Improving a minibinder against an RloB family protein

The target is an RloB family protein from Xanthocytophaga flavus.

Target sequence: MRRQNRGYKRGEPFRDARIFVIICEGTKREPEYFRFFQQFTRRIQIRIAEPYKGSAPTHFLERAQKYDEEIGIGDDDRLWFVSDVDRWKEETFRDIAHVCAEHPNWNLAISHPCFEVWLYMHFWDIRDCLAHSPEDYKQVLNEKITGGYYVATFAPHIKNAAAQARQTDTNPEHYMPDRGRTKLYQLAEEMLEFIGQDWETIQQRAVADLSVKRSKR

Starting binder sequence: MSIEEEVKTMSDEELEELSKELKEIVEEDEFSEAMYYIVGAIEHEIQLRGRNNEPVQRAAKALLEAVKKKQ

In silico complex, binder last:
Amino acid sequence: MRRQNRGYKRGEPFRDARIFVIICEGTKREPEYFRFFQQFTRRIQIRIAEPYKGSAPTHFLERAQKYDEEIGIGDDDRLWFVSDVDRWKEETFRDIAHVCAEHPNWNLAISHPCFEVWLYMHFWDIRDCLAHSPEDYKQVLNEKITGGYYVATFAPHIKNAAAQARQTDTNPEHYMPDRGRTKLYQLAEEMLEFIGQDWETIQQRAVADLSVKRSKR
Amino acid sequence: MSIEEEVKTMSDEELEELSKELKEIVEEDEFSEAMYYIVGAIEHEIQLRGRNNEPVQRAAKALLEAVKKKQ
């Protein structure tokens, strides 16, 4: 009997919810980020594929195949590979992009050099950032974020990140972003499209909750 | 108006008080998922203000820590 709390609380996804299958290089921050949206809507279902032979992008296609064999990837599902550039060979990503081109619902979202570029874009102008390496980005974020990174303070502002990432993308027709850029806005925009009105409902509920608390003062 | 706009209109004192109230709600296990959006908006606004306002920064940090413990 713990189905409801005081705010908008996610129940079980609708039977016709849009399924997003996400295959991440990262094993903690990226899964946590995308899974966070599940609590706001019944219109999508977020499924993080389990690692198979490891989390590296060299295993992405095998992880997709294993998921498809065990669970299934339907034509209406949306499969997203999510990776940093880091030190991986471009050939690895080119092969993944080629396979994605053969499936209209399989997609690749790369951040260059790392996921922290996407996090930075939530609140700060990437064009002002002097970071170069993944370690530089982690350090810059640590300096800017009181109390460290936490998904609940970032993910709700996904629209800001997506807008900046799209605006600054120097090669939108190619799968590989330039350094300091990310294609994650493509995943974010697709998720937000299917979440639809539920996202606005969250904002309206938050405003209402805030107004009630202020009026009691 | 949006939650971001609402939070931008609040004084440091109002943000401090709100942070303390939300922390109490989290600790009483009455926190809703919509309130995550409020928490994020508060944290972002306080970081943007960037001023040496120790009471509001301390309250916001305490709220964030309480929310982290509920995960």
């Amino acid at each position: 009997m713990r189905r409801q709390n005081r705010g908008y609380k996610r129940g079980e996804p609708f039977r016709d919810a849009r399924i997003f299958v996400i295959i991440c290089e990262g094993t903690k921050r990226e899964p946590e980020y995308f899974r966070f949206f599940q609590q706001f809507t019944r219109r999508i279902q977020i499924r993080i594929a389990e690692p198979y032979k490891g989390s590296a992008p060299t295993h992405f296609l095998e992880r997709a195949q294993k998921y498809d064999e065990e669970i299934g990837i339907g034509d209406d599902d949306r499969l997203w590979f999510v990776s940093d550039v880091d030190r991986w060979k471009e050939e690895t990503f080119r092969d993944i992009a080629h396979v994605c081109a053969e499936h209209p619902n399989w997609n690749l979202a790369i951040s260059h050099p790392c996921f922290e570029v996407w996090l930075y874009m939530h609140f700060w102008d990437i064009r002002d950032c002097l970071a170069h390496s993944p370690e530089d980005y982690k350090q810059v974020l640590n300096e800017k974020i009181t109390g460290g990174y936490y998904v609940a303070t970032f993910a709700p502002h996904i629209k800001n990140a997506a807008a900046q990432a799209r605006q600054t993308d120097t090669n939108p027709e190619h799968y590989m972003p330039d350094r300091g850029r990310t294609k994650l806005y493509q995943l974010a925009e697709e998720m937000l499209e299917f979440i639809g009105q539920d996202w606005e409902t969250i904002q309206q509920r938050a405003v209402a909750d805030l107004s009630v608390k202020r009026s009691k003062r | 108006m949006s939650i971001e706009e609402e939070v931008k209109t609040m004084s440091d004192e109002e943000l401090e008080e709100l942070s303390k109230e939300l922390k109490e709600i989290v600790e009483e296990d009455e926190f809703s998922e919509a309130m995550y959006y409020i928490v994020g908006a508060i944290e972002h606004e306080i970081q943007l203000r960037g001023r040496n306002n120790e009471p509001v920064q301390r309250a916001a940090k305490a709220l964030l820590e309480a929310v982290k413990k509920k995960q």

All structures and outcomes here come from computation, not from experiment.

Round 1. Do methionine in place of the binder's Ile25 and arginine in place of Lys68 reduce predicted affinity?

Result: No, it stays about level, and the starting binder remains the working design. Arg68 keeps lysine's contact with target Tyr150 but loses its hydrogen bond to the target's Gly147 backbone. Either side chain at position 25 only grazes target Lys213.

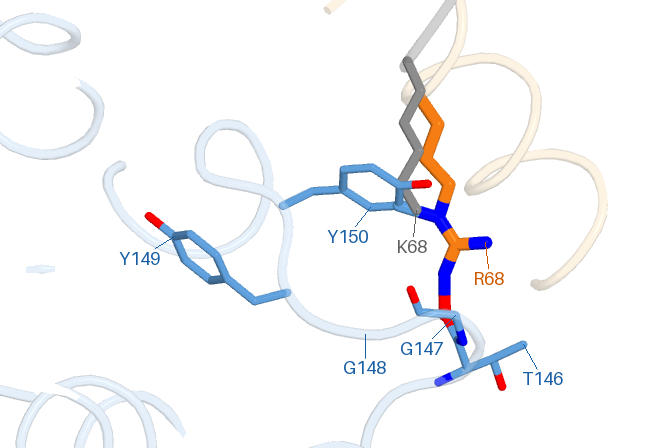
Arginine (orange) in place of Lys68 (gray), with target residues including Gly147 and Tyr150 in blue. The close-ups each come from a single predicted structure, whose polar contacts are dashed; some don't hold up in repeat predictions, and the text doesn't count them.

Round 2. With aspartate in place of Glu17 and proline in place of Glu43, is the binder predicted to bind more strongly?

Result: No, it appears comparable, and neither is kept. Both positions stay at the fringe of the interface, 17 near target Arg217 and 43 near target Thr146.

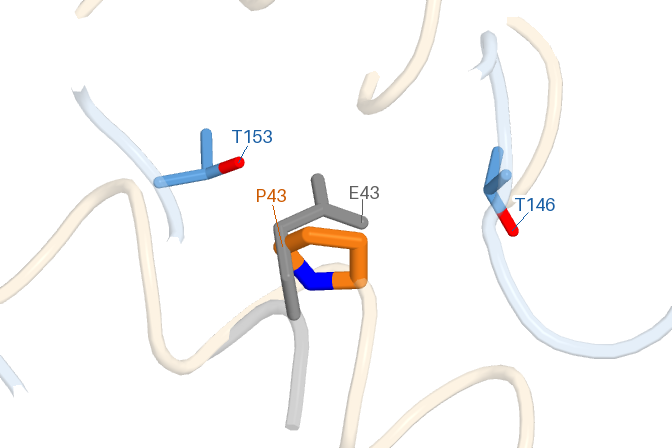
Proline in place of Glu43, with target Thr146 and Thr153.

Round 3. Is the predicted effect on affinity of alanine in place of binder Gly40 and serine in place of Gln47 positive, negative, or null?

Result: Essentially null, so the working design stands. Alanine's methyl group meets target Thr153 and His157, which glycine hardly reaches, and Ser47 hydrogen-bonds to the target's Lys144 backbone. These added contacts bring no evident gain.

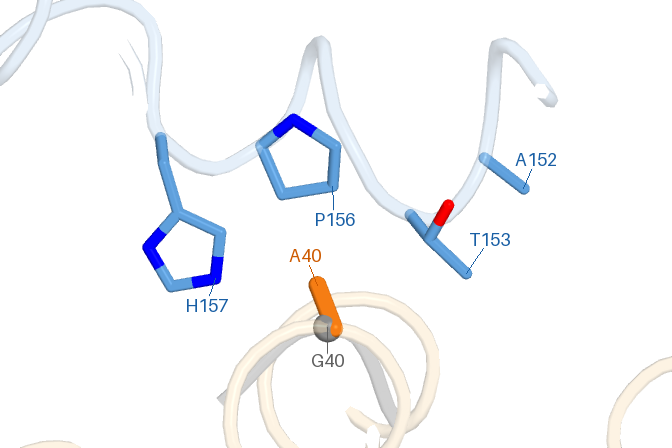
Alanine in place of Gly40, with target Thr153 and His157.

Round 4. Do aspartate in place of binder Glu4 and leucine in place of Met10 lower predicted affinity?

Result: No, it is much the same, and neither is adopted. The shorter side chains give up a hydrogen bond to target His157 and close contact with target Arg214, respectively. Binder Tyr37 gains contacts with target Trp199 and Ile202, which may compensate.

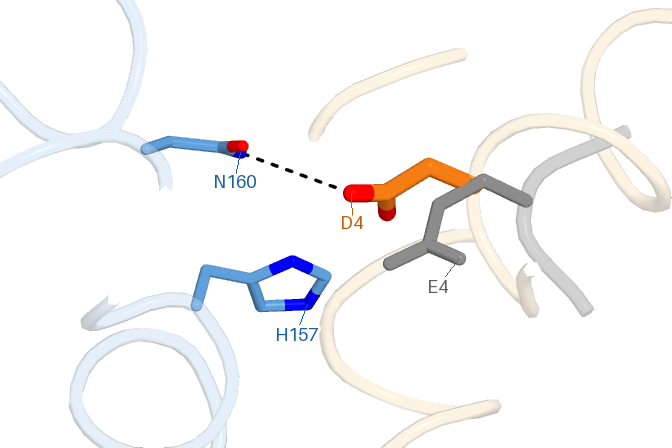
Aspartate in place of Glu4, with target His157 and Asn160.

Round 5. Is a binder with aspartate in place of Met10 and tyrosine in place of Leu22 expected to bind more tightly?

Result: No, it looks comparable and is set aside. Asp10 forms a salt bridge with target Arg214, but binder Glu14 loses its own, so one charge pair may simply replace another. Tyr22 stays against target Lys213 and adds a hydrogen bond to target Asp209.

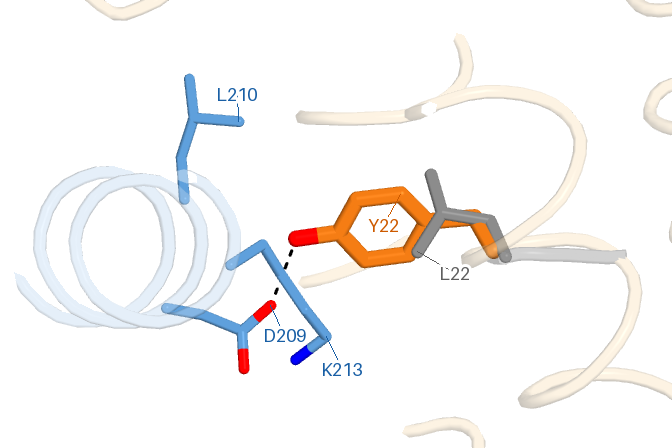
Tyrosine in place of Leu22, with target Asp209 and Lys213.

Round 6. Do aspartate in place of binder Glu17 and valine in place of Glu33 have a positive, negative, or null effect on predicted affinity?

Result: Positive, and both enter the working design. Asp17 now forms a salt bridge with target Arg217. Where Glu33 lies against target Tyr8, Gln39 and Phe40, valine meets target Phe40 and Ile202, a greasy pair that plausibly prefers an uncharged neighbor. Asp17 brings no gain alongside proline in round 2, which points toward valine without isolating it.

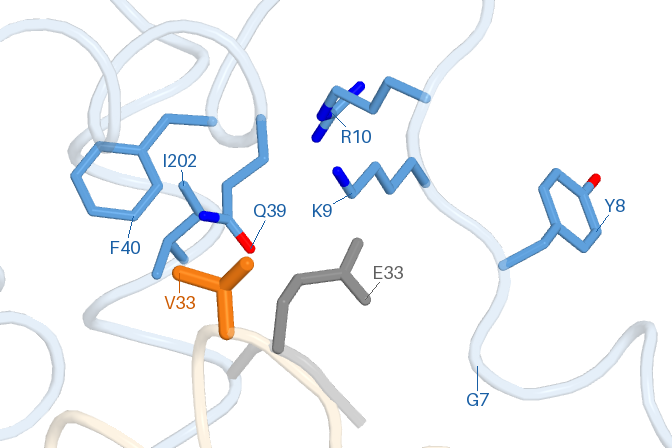
Valine in place of Glu33, with target Tyr8, Gln39, Phe40 and Ile202.

Round 7. Do aspartate in place of binder Glu6 and serine in place of Val67 reduce modelled affinity?

Result: Yes, and both are dropped. Asp6 loses glutamate's contact with target Leu210 and its salt bridge to target Arg214. Small, polar Ser67 loses valine's contact with target Tyr150, and the binder shifts position. Either shortened side chain could be responsible.

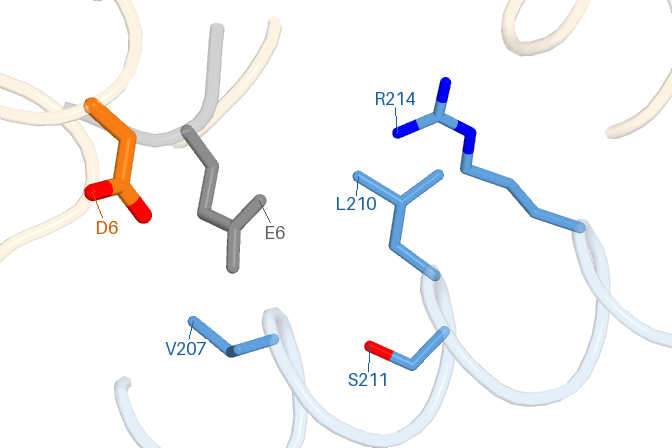
Aspartate in place of Glu6, with target Leu210 and Arg214.

Round 8. With tryptophan in place of Glu4 and phenylalanine in place of His44, is the binder predicted to bind more strongly?

Result: No, it appears weaker and is discarded. Both rings touch target Phe123, but position 4 loses hydrogen bonds to target His157 and Asn160, and position 44 loses one to the Phe123 backbone. Aromatic contact apparently fails to repay these polar losses.

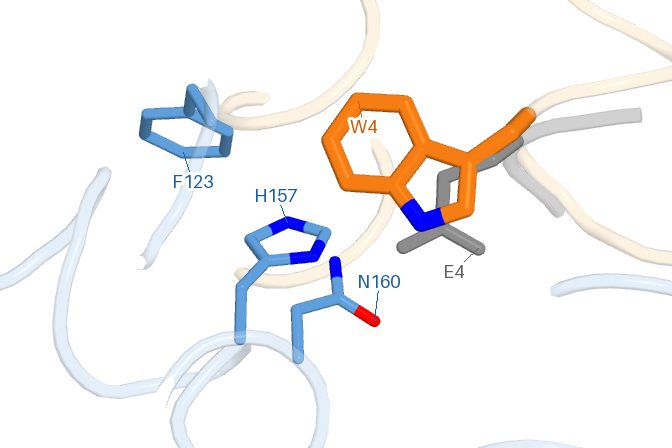
Tryptophan in place of Glu4, with target Phe123, His157 and Asn160.

Round 9. Is the predicted effect on affinity of threonine in place of binder Gly40 and leucine in place of Gln47 positive, negative, or null?

Result: Strongly negative, and neither is kept. The binder cannot be placed reliably, so there are no new contacts to interpret. Branched threonine may crowd target Thr153 and His157, where alanine fits, but leucine could also be unsuitable beside the target's charged Lys144.

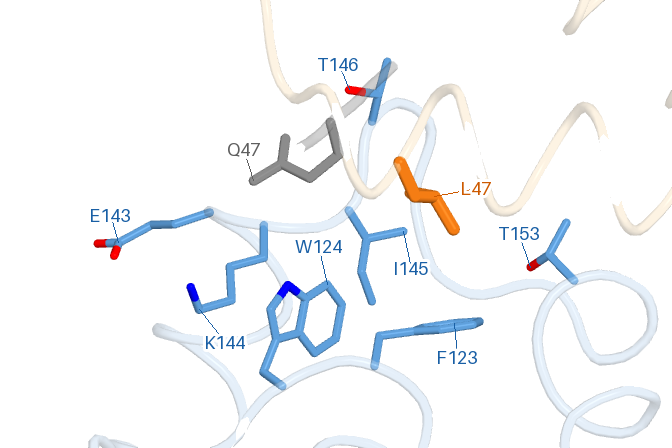
Leucine in place of Gln47, with target Trp124, Lys144 and Thr146.

Round 10. Do glutamine in place of binder Leu18 and threonine in place of Glu30 weaken predicted binding?

Result: No, it changes little, and the working design stands. Gln18 loosens leucine's contacts with target Leu210 and Lys213, while binder Met10 and Ile38 gain contact with Leu210, perhaps offsetting this. Loop position 30 contributes little contact either way.

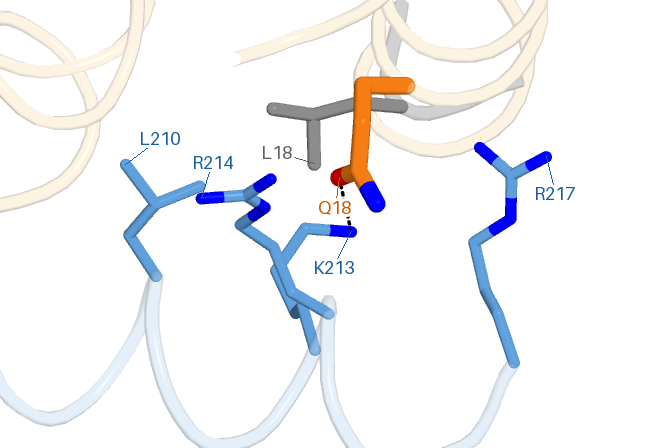
Glutamine in place of Leu18, with target Leu210 and Lys213.

Round 11. Is a binder with isoleucine in place of Tyr36 and phenylalanine in place of Lys68 expected to bind more tightly?

Result: No, it is predicted to be far weaker and is rejected. No trustworthy arrangement of the complex emerges. In the working design, Tyr36 rests against target Phe36 and Ala152, and Lys68 hydrogen-bonds to the target's Gly147 backbone. Round 1 tolerates losing that bond, so the missing tyrosine ring is a suspect, though Phe68 may also hurt.

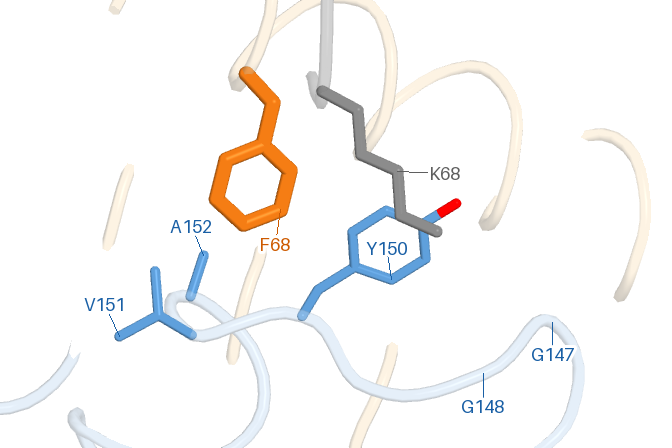
Phenylalanine in place of Lys68, with target Gly147 and Tyr150.

Round 12. Do isoleucine in place of binder Leu18 and tyrosine in place of Lys70 have a positive, negative, or null effect on predicted affinity?

Result: Strongly positive, and both are carried forward. Ile18 stays against target Leu210 and trades target Lys213 for Arg214. Tyr70 reaches target Arg3, whereas lysine has no steady partner. Binder Met10 and Ile38 also close on Leu210, while binder Asp17 loses its salt bridge. Round 10 makes the same Leu210 gains without benefit, so the contacts do not fully explain so large an improvement.

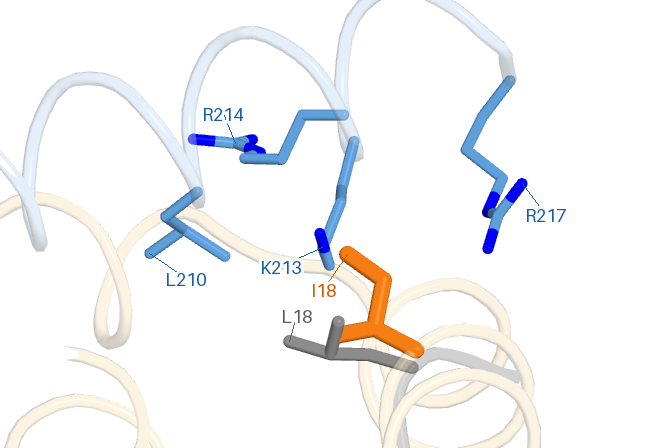
Isoleucine in place of Leu18, with target Leu210, Lys213 and Arg214.

Round 13. Do leucine in place of binder Glu6 and phenylalanine in place of Tyr37 reduce predicted affinity?

Result: No, they raise it, and both join the working design. Leu6 gives up a salt bridge to target Arg214 and lies against target Val207 and Leu210. Lacking tyrosine's hydroxyl, Phe37 loses a hydrogen bond to target Gln203 but nestles among target Phe40, Pro156, Trp199 and Ile202. Either or both may help by matching nonpolar side chains to nonpolar surfaces.

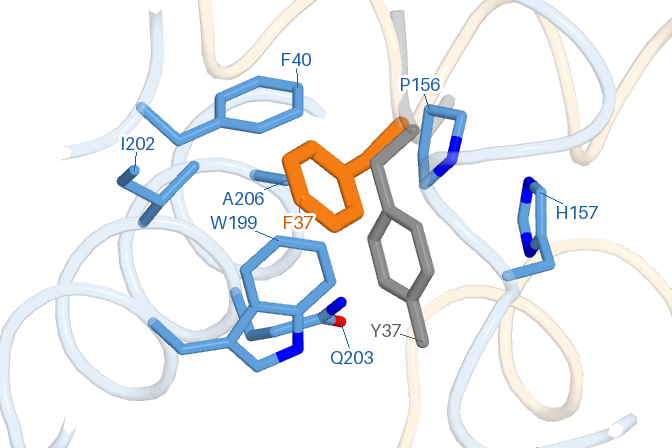
Phenylalanine in place of Tyr37, with target Phe40, Pro156, Trp199 and Ile202.

Round 14. With alanine in place of Gly40 and threonine in place of Gln47, is the binder predicted to bind more strongly?

Result: No, it appears comparable, and the pair is not adopted. Ala40 fills space beside target Thr153, Pro156 and His157, and Thr47 meets target Trp124. Contacts lost by binder Met10 and Ile18 with target Leu210 and Arg214, respectively, may cancel these gains.

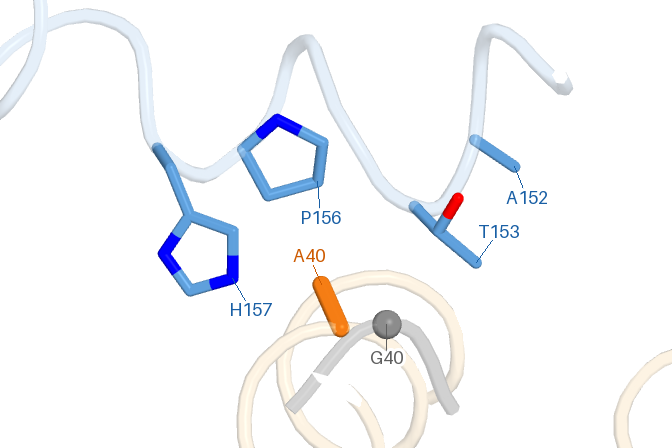
Alanine in place of Gly40, with target Thr153, Pro156 and His157.

Round 15. Is the predicted effect on affinity of arginine in place of binder His44, arginine in place of Lys61 and histidine in place of Leu64 positive, negative, or null?

Result: Negative, and all three are dropped. Arg44 still touches target Phe123 but loses histidine's contact with target Thr153, including a hydrogen bond to its backbone. Arg61 newly reaches target Thr146, and His64 hydrogen-bonds to Thr153. Losing the compact His44 ring may outweigh these additions, although no replacement is tested alone.

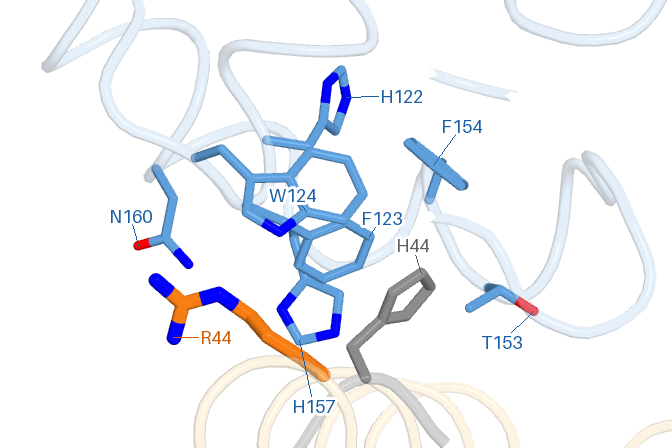
Arginine in place of His44, with target Phe123 and Thr153.

Round 16. Do aspartate in place of binder Leu6 and leucine in place of Lys68 lower modelled affinity?

Result: Yes, sharply, and neither is kept. Leu68 preserves contact with target Tyr150, but Asp6 loses hold of target Val207 and Leu210, and the binder shifts. Together with round 7, this suggests that aspartate is too short and polar for a patch that leucine, or glutamate's longer stem, can reach.

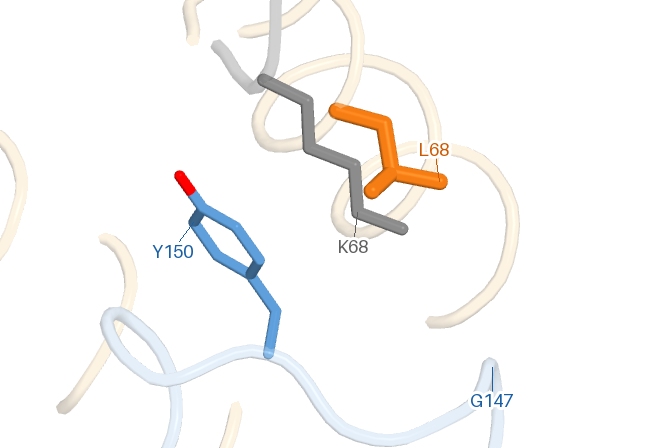
Leucine in place of Lys68, with target Gly147 and Tyr150.

Round 17. Is a binder with proline in place of Ala34, alanine in place of Gly40 and phenylalanine in place of Ala41 predicted to bind more strongly?

Result: Yes, it appears stronger, and all three are kept. Pro34, near the start of its helix where proline is often tolerated, adds target Ile202 to alanine's contacts with target Arg205 and Ala206. Phe41 covers target Pro156 and His157, while Ala40 touches target Thr153 and Pro156 and takes over position 41's backbone hydrogen bond to His157. Earlier pairs containing Ala40 are neutral, so the gain probably involves Pro34, Phe41 or both.

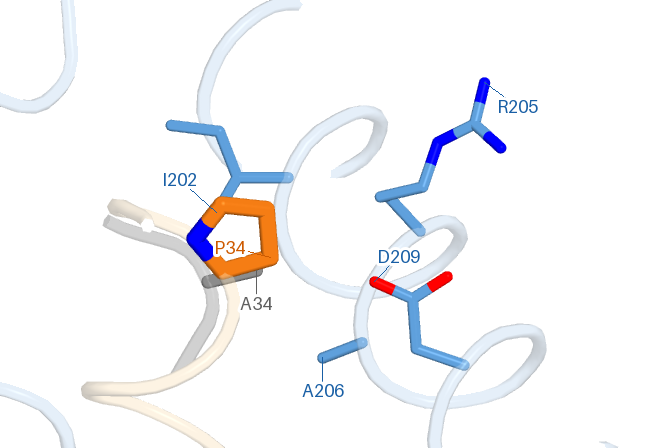
Proline in place of Ala34, with target Ile202, Arg205 and Ala206.

This working design is the best overall and is predicted to bind far better than the start. It carries Leu6, Asp17, Ile18, Val33, Pro34, Phe37, Ala40, Phe41 and Tyr70.

Final binder sequence: MSIEELVKTMSDEELEDISKELKEIVEEDEFSVPMYFIVAFIEHEIQLRGRNNEPVQRAAKALLEAVKKYQ

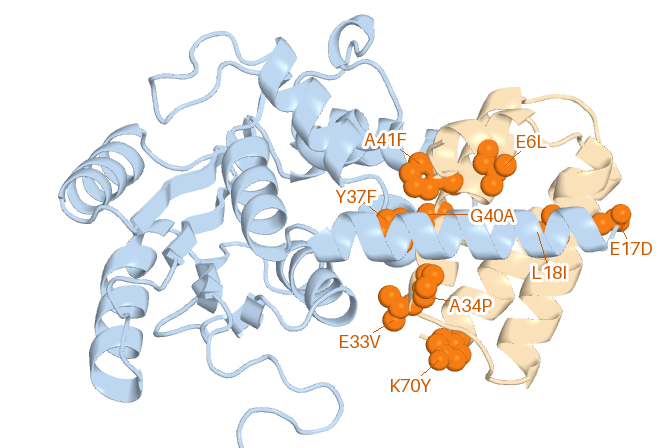
The final complex, with the target pale blue, the binder pale orange and side chains that differ from the start as orange spheres.

The predictions favor a largely nonpolar face on the binder's third helix. Compact Val33 and Pro34 and aromatic Tyr36 and Phe37 cover the target surface around Phe36, Phe40, Trp199 and Ile202. Glycine or alanine at binder position 40 and a ring at 41 suit target Pro156 and His157, with binder His44 beside target Phe123. A second nonpolar group, binder Ile3, Leu6, Met10, Ile18 and Ile38, gathers around target Ala206, Val207 and Leu210.

At the edges, the favored design sets acidic binder residues 14, 17 and 21 near target Lys213, Arg214 and Arg217, and binder Leu64, Val67 and Lys68 around target Tyr150. Binder Tyr70 arrives with a large gain but has no steady contact in the final complex, so its role is uncertain.

The predictions disfavor variants with aspartate at binder position 6, threonine at 40, isoleucine at 36, or phenylalanine or arginine at 44. Each is tested alongside other replacements, so these cautions remain inferences.